Reading an antibody interface with ferrous iron transport protein A

Our target is ferrous iron transport protein A from Parasutterella, or possibly one domain of it: MAFQALRLTDLSADQKAIVAKVSSSDKNVIRQFRELGLQRGVSVIVLANNPGAPLLVAVGDGRIAVNRDIADLVKVVLSDK

Our starting binder is an antibody Fv: VH: QVQLVQSGAEVKKPGSSVKVSCKASGGSISYAFISWVRQAPGQGLEWMGWIVIAYGLKNYAQKFQGRVIITADESSNTAYMELNSLKSEDTAVYYCAKEKVIPSSSGNYLVYDGLDIWGQGTMVTVSS VL: DIVLTQTPLSLPVSLGDQASISCRSSQSHPDSKIFLNFHWYLQKPGQSPKLLIYKISNRFSGVPDRFSGSGSGTDFTLKISRVEAEDLGVYFCSQMTVLSTLTFGAGTKLELK

Backbone model:
Amino acid sequence: MAFQALRLTDLSADQKAIVAKVSSSDKNVIRQFRELGLQRGVSVIVLANNPGAPLLVAVGDGRIAVNRDIADLVKVVLSDK
Amino acid sequence: QVQLVQSGAEVKKPGSSVKVSCKASGGSISYAFISWVRQAPGQGLEWMGWIVIAYGLKNYAQKFQGRVIITADESSNTAYMELNSLKSEDTAVYYCAKEKVIPSSSGNYLVYDGLDIWGQGTMVTVSS
Amino acid sequence: DIVLTQTPLSLPVSLGDQASISCRSSQSHPDSKIFLNFHWYLQKPGQSPKLLIYKISNRFSGVPDRFSGSGSGTDFTLKISRVEAEDLGVYFCSQMTVLSTLTFGAGTKLELK
Repeated sequence: MAFQALRLTDLSADQKAIVAKVSSSDKNVIRQFRELGLQRGVSVIVLANNPGAPLLVAVGDGRIAVNRDIADLVKVVLSDK
Repeated sequence: QVQLVQSGAEVKKPGSSVKVSCKASGGSISYAFISWVRQAPGQGLEWMGWIVIAYGLKNYAQKFQGRVIITADESSNTAYMELNSLKSEDTAVYYCAKEKVIPSSSGNYLVYDGLDIWGQGTMVTVSS
Repeated sequence: DIVLTQTPLSLPVSLGDQASISCRSSQSHPDSKIFLNFHWYLQKPGQSPKLLIYKISNRFSGVPDRFSGSGSGTDFTLKISRVEAEDLGVYFCSQMTVLSTLTFGAGTKLELK
């Protein structure tokens, strides 16, 4: 029934999620997320979440390593499959 | 620019194992995806798996699951591929290859693309 | 797993001809192509493969403008507007899945008639 929104950085390795929103009004940040494909409705999988390292994420068929302070701005909802 | 240099050719008997090395120079490969790809004589390319050294993260093609072990040594900037229980159909050239890494202008992220740097290949011959 | 079907498997040409190589993906597509992780490689005789086109249509560094890539959905095409001797070899398409697994097509040998 109710969905729990998490930050992208809250996910563990191998967890799947759907991007719910980007928590920023900075136009440059919003543009960067659009270029990364990190926008509402997009499926993501966290490949690695190691402390002190960028977050390694699969976004569709692409892969990115994202600094944690930027990844913190992405809200997601966990998904099965 | 990064260069990948592989260990020399090997001749093996069926049932044995082989371990091929892939040493990088001209830059670190710690945050790159390093793939292993083989090519049997006269045949196409077959992906075996990849490693990302800095994360200790690996992924294997289902066909090789249980027979292939991909490892690395970050301090020597070297990746390894070990293939066990060798059969004659494992006769092939084995390549390592690095995915292209594109840093953003802001420095906030890296994007990964196709395999832009390839090793010279290592011929492994399995014969009785 | 994705299967990539390349056609033709052998493409005999004369120098100066236009050449066209097709690659069809078994993965039907609406929900993944944010990065379009589809690439072309050329392997010349006796050499390692080399990246030719990345992300469907972008020429890798040093690749002449006579090479062009296109495609969408499941159908992708590599074209050579005017074949030169240095273009001969085997062309492979590749695609990465959302699970970060990689697949190659069987290859298309571009060779002289």

Residues are numbered sequentially along each chain, without an antibody numbering scheme. Every structure and every change in binding here comes from computation, and none has been measured at the bench.

Let's begin with the site. The target presents a sheet carrying L47, L56 and R63, a helix carrying Q32, E35 and L36, and loops bearing N50, D61 and N67. The long heavy CDR3 runs alongside the target's R63–N67 stretch, pairing backbone to backbone, and heavy E99 forms a salt bridge with target R63. Heavy CDR2 lies over target L47 and L56, while the light chain meets the loop around target D61. We compare each mutant with the best design so far, which we'll call the template.

1. Light N37L/S100T leaves predicted binding about where it was. Light N37, in CDR1, hydrogen-bonds with target D61, and leucine gives up those bonds to rest against target G62. In CDR3, threonine's extra methyl group turns a glancing contact into packing against target L47 and R63. The gain may offset the loss, or neither may matter much. We keep the starting design as the template.

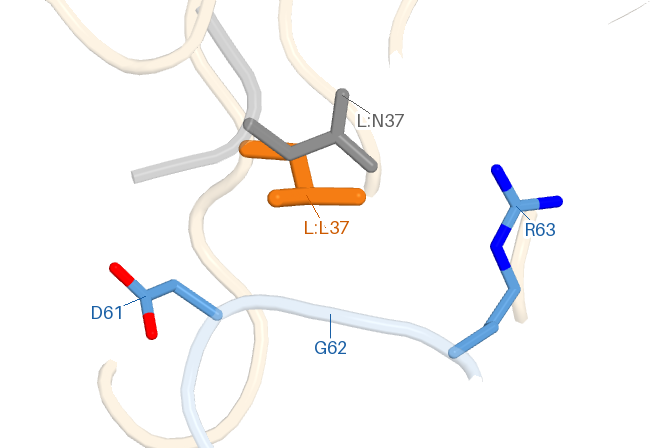
Light N37L beside target D61, G62 and R63, with the old side chain in gray, the new one in orange and target residues in blue. Here and below, any dashes link polar atoms that lie close in one sampled model; the text counts only contacts that most of the models share.

2. Heavy Y55L/E99H/S106G is strongly disfavored by the calculation. The mutant cannot be placed on the target with confidence, so we can only consider what the template had. Heavy Y55, in CDR2, covers target A48, N50 and L56 and hydrogen-bonds to the backbone of P54. Leucine has neither its ring nor its hydroxyl. Histidine, mostly uncharged, is a poor substitute for heavy E99 opposite target R63, while heavy S106 only grazes target Q32. The tyrosine and the salt bridge are plausible culprits, but we cannot separate them.

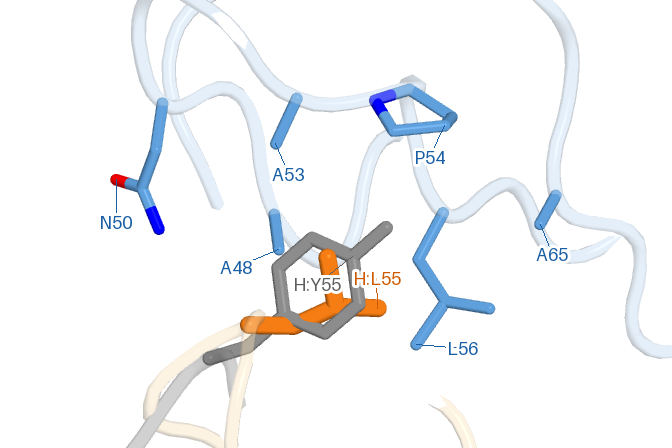
Heavy Y55L with target A48, N50, A53, P54, L56 and A65.

3. Heavy L57Y/Y109S with light F35E is predicted to bind far more weakly, and the pose shifts. Heavy residue 57 leaves target L47 and takes over the contacts that heavy Y55 made with target A48, N50 and P54, so the new tyrosine seems to displace the existing one. In heavy CDR3, S109 still touches target L36 and V66 but loses the tyrosine's contacts with Q32 and E35. Light E35 makes no lasting contact where phenylalanine brushed target D61, perhaps because like charges repel. Some new heavy CDR3 contacts appear, but we discard the mutant.

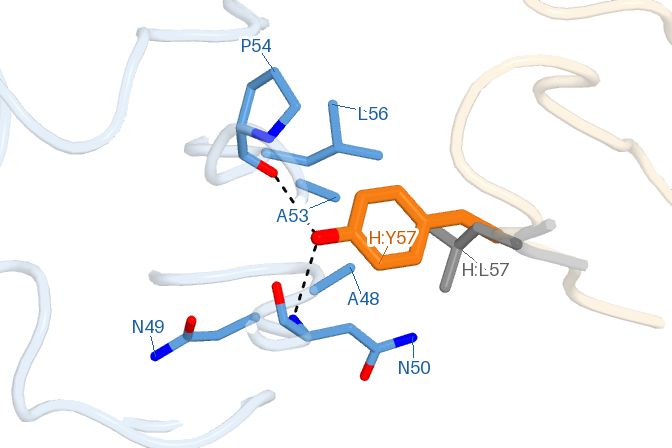
Heavy L57Y with target A48, N49, N50, A53, P54 and L56, the old binder overlaid on the new pose.

4. Light N37S/M96I/T97N is computed to be roughly neutral. The short serine loses the hydrogen bonds to target D61, although light K55 now forms a salt bridge with that aspartate and may compensate. Isoleucine lies against target R63 as methionine did, and light residue 97 loses only a faint contact. The asparagine at light 37 looks dispensable, and the template stands.

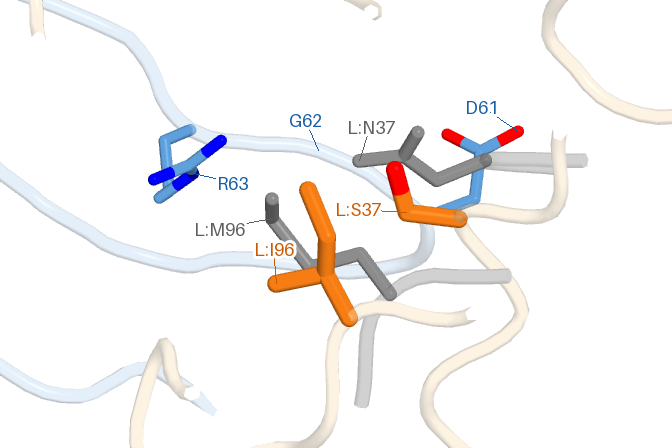
Light N37S/M96I near target D61, G62 and R63.

5. Light F35I/V98Q is predicted to improve binding. The contacts do not tell us why: light residue 35 skims target D61 before and after, and light residue 98, in CDR3, sits against target G60 either way. Glutamine may suit this polar edge better than valine, but that is a guess. We carry both edits forward in a new template.

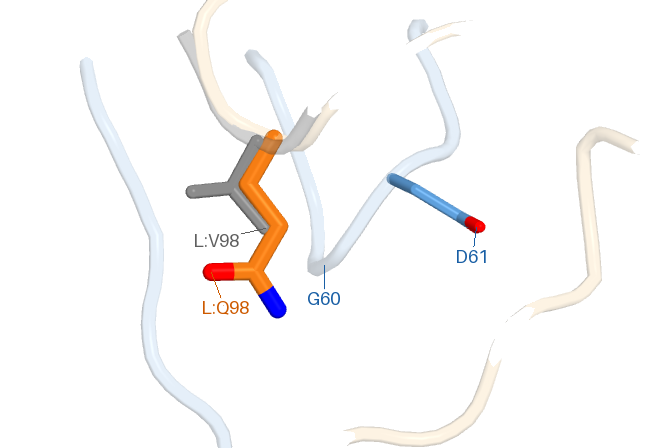
Light V98Q next to target G60 and D61.

6. With heavy Y109F and light M96Y, the calculation shows no clear preference. Without its hydroxyl, the heavy 109 ring leaves target Q32 and settles among the hydrophobic target residues F33, L36, I64, V66 and I70. That looks like a good chemical match, yet the mutant gains nothing overall. Light Y96 simply takes methionine's place against target R63. Neither edit is kept.

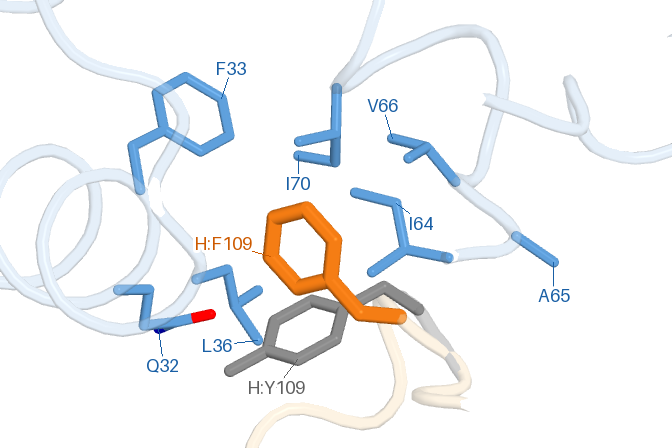
Heavy Y109F among target Q32, F33, L36, I64, A65, V66 and I70.

7. Heavy F33W/N108Y is computed to be highly unfavorable. Locally, both larger rings look reasonable. The tryptophan in CDR1 adds target L47 to its contacts with L56 and R63, and the tyrosine in CDR3 reaches target V29 while keeping the backbone bond to N67. But notice that heavy Y112, which is unedited, loses its packing against target I64 and A65. The added bulk may pry CDR3 away from the strand, though we cannot say which ring is responsible.

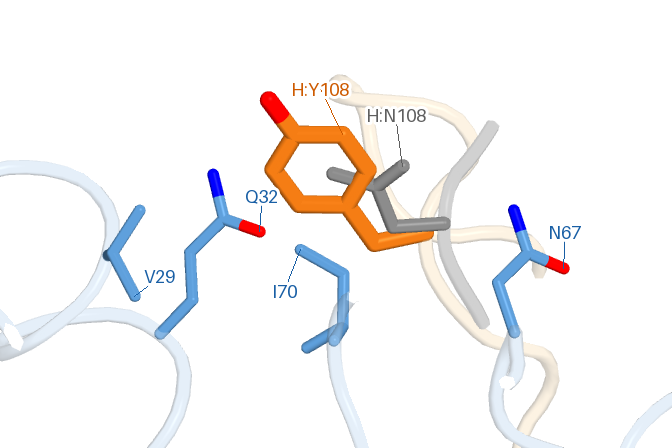
Heavy N108Y with target V29, Q32, N67 and I70.

8. Heavy A54I/S106G/V111I makes little difference to predicted binding, although the pose moves. Heavy V111 was only loosely in touch with the target, whereas isoleucine lies against target R63 and I64 and pairs with the R63 backbone. Heavy G106 bonds to target N67 as heavy G107 and N108 lose their backbone bonds to it, and heavy S104 and S105 reach target E35. In CDR2, I54 finds no stable partner. The contacts seem to be traded evenly, and the template is unchanged.

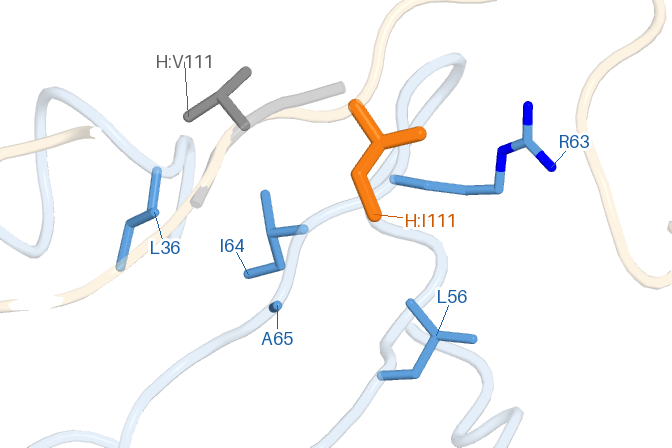
Heavy V111I with target L36, L56, R63, I64 and A65.

9. Heavy L57K/S106G with light L99Y is favored by the calculation. Lysine suits this spot chemically: its hydrocarbon stem keeps leucine's contact with target L47, and its charged tip forms a salt bridge with target D14. Light Y99 leans on target I45, which leucine only just reached. Heavy G106 makes no steady contact, and light Q98 leaves target G60. The salt bridge is an attractive explanation, but it is not tested alone. All three edits enter the template.

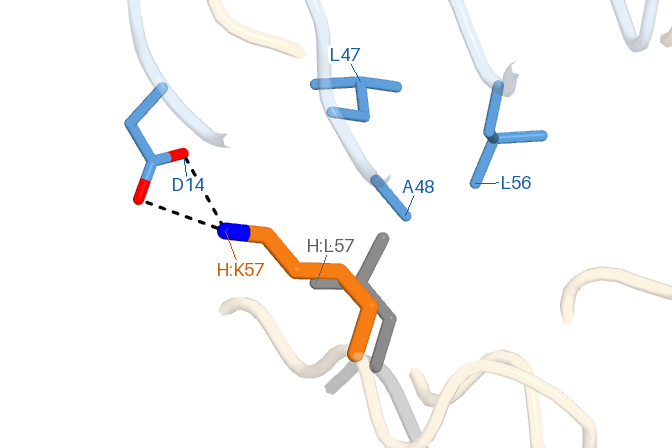
Heavy L57K with target D14, L47, A48 and L56.

10. Heavy S104V with light M96T is predicted to bind about as well as the template. Valine brings heavy residue 104 into slight contact with target E35 and L36, while the smaller threonine loosens contact with target R63. Heavy CDR3 again exchanges partners: S105 and G106 gain bonds to target E35 and N67, and N108 loses its backbone pairing with N67. We pass over this mutant.

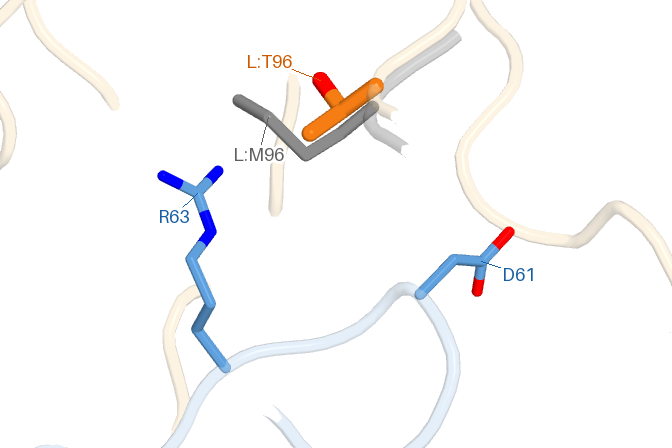
Light M96T near target D61 and R63.

11. Heavy S104V/V111I with light S100G is predicted to bind more tightly, in a shifted pose. Heavy I111 again goes from a marginal contact to backbone pairing with target R63 and packing against R63 and I64. Heavy V104 skims the target helix, and light G100 withdraws from target L47 and A58. Farther away, heavy Y31 reaches target P54 and heavy Y55 gains a backbone bond to target N50. Both heavy edits have appeared in neutral mutants, so the benefit may depend on the combination, or on room left by the glycine. This becomes our template.

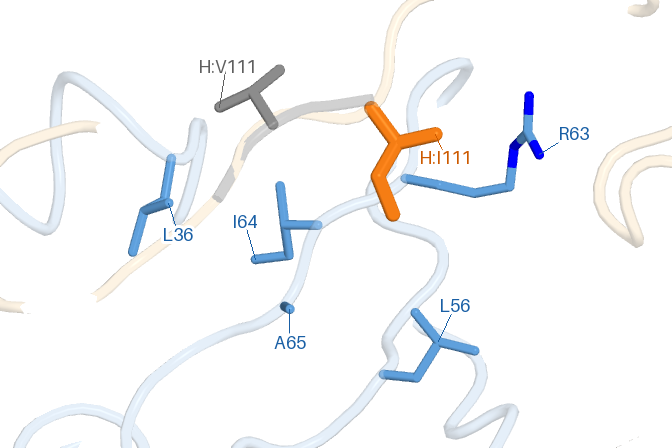
Heavy V111I alongside target L36, L56, R63, I64 and A65.

12. For light Q98S/G100M, the computed result is essentially a tie. Methionine reaches target R63 more fully than glycine can, but serine gives up most of glutamine's contact with target I45, and light Y99 slips off target I45 and L47. Light CDR3 appears to exchange one patch for another, so we leave the template alone.

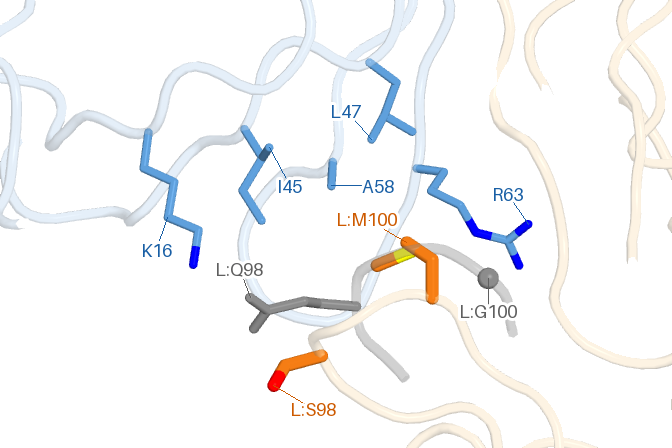
Light Q98S/G100M with target K16, I45, L47, A58 and R63.

13. Heavy D113W with light N37Y/K55N is predicted to impair binding. Heavy D113 in CDR3 pairs with target R63, light K55 in CDR2 pairs with target D61, and neither uncharged replacement holds a contact. Light Y37 adds packing and backbone hydrogen bonding around target D61 and G62. Losing the salt bridges together may outweigh that, or the bulky tyrosine may itself be a burden. These edits are dropped.

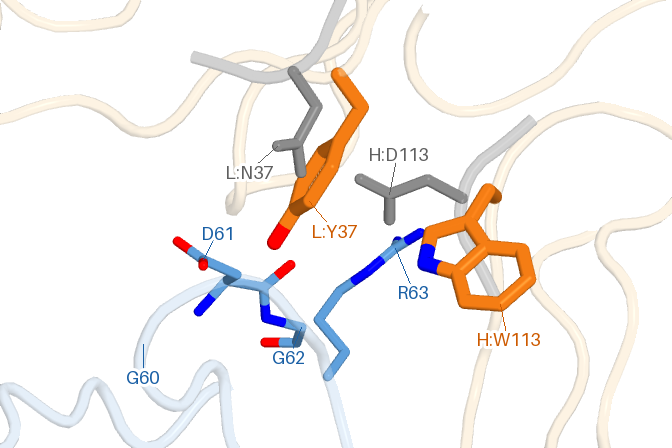
Light N37Y and heavy D113W around target G60, D61, G62 and R63.

14. Heavy E99Y with light N37Y/Y99F is disfavored by the calculation. Heavy Y99 cannot keep the glutamate's salt bridge with target R63. Light F99 stays on target I45 but loses L47 and, lacking a hydroxyl, the hydrogen bond to target K16. Light Y37 again bonds extensively to the target's G60–G62 backbone. As in the previous mutant, a lost charge pair comes together with that tyrosine, so either could be at fault.

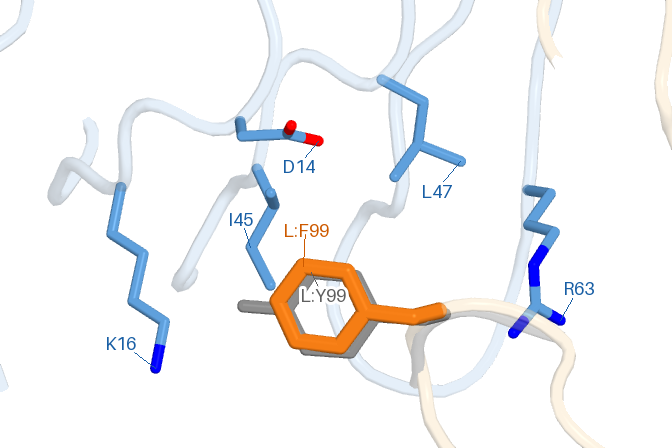
Light Y99F with target D14, K16, I45, L47 and R63.

15. Light N37S/M96T/Y99G produces no appreciable change in predicted binding. Serine loses the bond to the target D61 backbone, and residue 96 stays marginal. Glycine gives up the bond to target K16 and most contact with I45 and L47, and the heavy D113 salt bridge goes too. New contacts, including heavy F33 with target L47, may compensate. This suggests that light Y99 is not essential, and that its hydroxyl probably does not explain the previous result. The template stays.

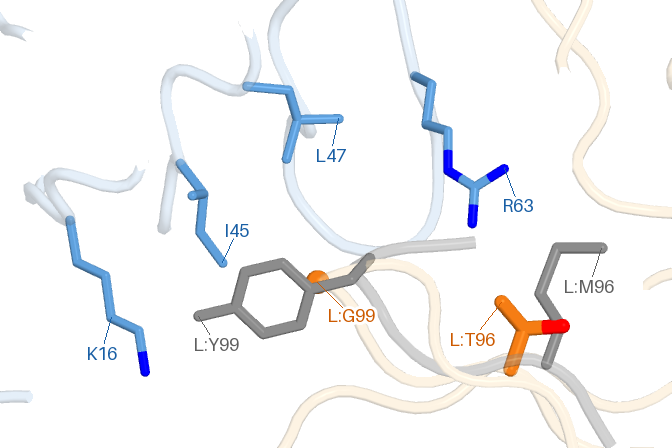
Light Y99G/M96T with target K16, I45, L47 and R63.

The best design overall is mutant 11, which carries heavy L57K/S104V/S106G/V111I and light F35I/V98Q/L99Y/S100G. It is predicted to bind much more tightly than the starting design, with a confidently modelled interface.

Its sequence is: VH: QVQLVQSGAEVKKPGSSVKVSCKASGGSISYAFISWVRQAPGQGLEWMGWIVIAYGKKNYAQKFQGRVIITADESSNTAYMELNSLKSEDTAVYYCAKEKVIPVSGGNYLIYDGLDIWGQGTMVTVSS VL: DIVLTQTPLSLPVSLGDQASISCRSSQSHPDSKIILNFHWYLQKPGQSPKLLIYKISNRFSGVPDRFSGSGSGTDFTLKISRVEAEDLGVYFCSQMTQYGTLTFGAGTKLELK

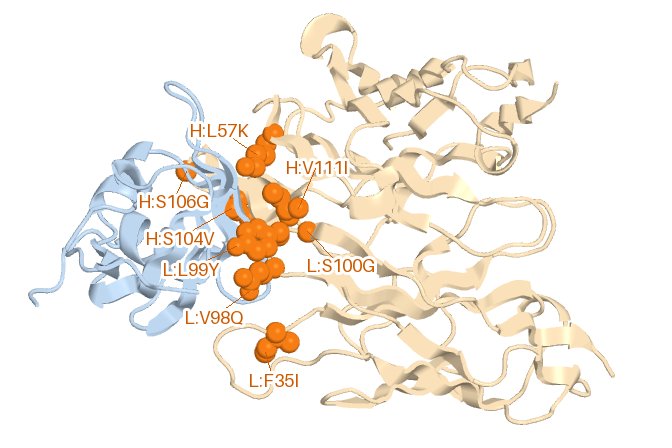
The whole final complex, with the target in pale blue, the binder in pale orange and side chains that differ from the start as orange spheres.

So what does this target want? Our edits came in groups, so these are inferences. The predictions favor a heavy CDR3 that pairs with the backbone of target R63 and A65, with hydrophobic heavy L110 and I111 against target L36 and I64, and polar heavy S105 and N108 toward target E35, Q32 and N67. Over target L56, they favor keeping aromatic heavy F33 and Y55. They also favor complementary charges: heavy E99 and D113 for target R63, heavy K57 for target D14, and light K55 for target D61. Both mutants that replace heavy E99 are computed to be unfavorable.

Light CDR3 is more forgiving, with varied side chains tolerated at 96 and 98–100, and light 37 accepts serine or leucine. The predictions argue against removing charged partners, and against groups of edits that put larger rings at heavy 33, 57 or 108 or at light 37, even when those rings make new contacts of their own.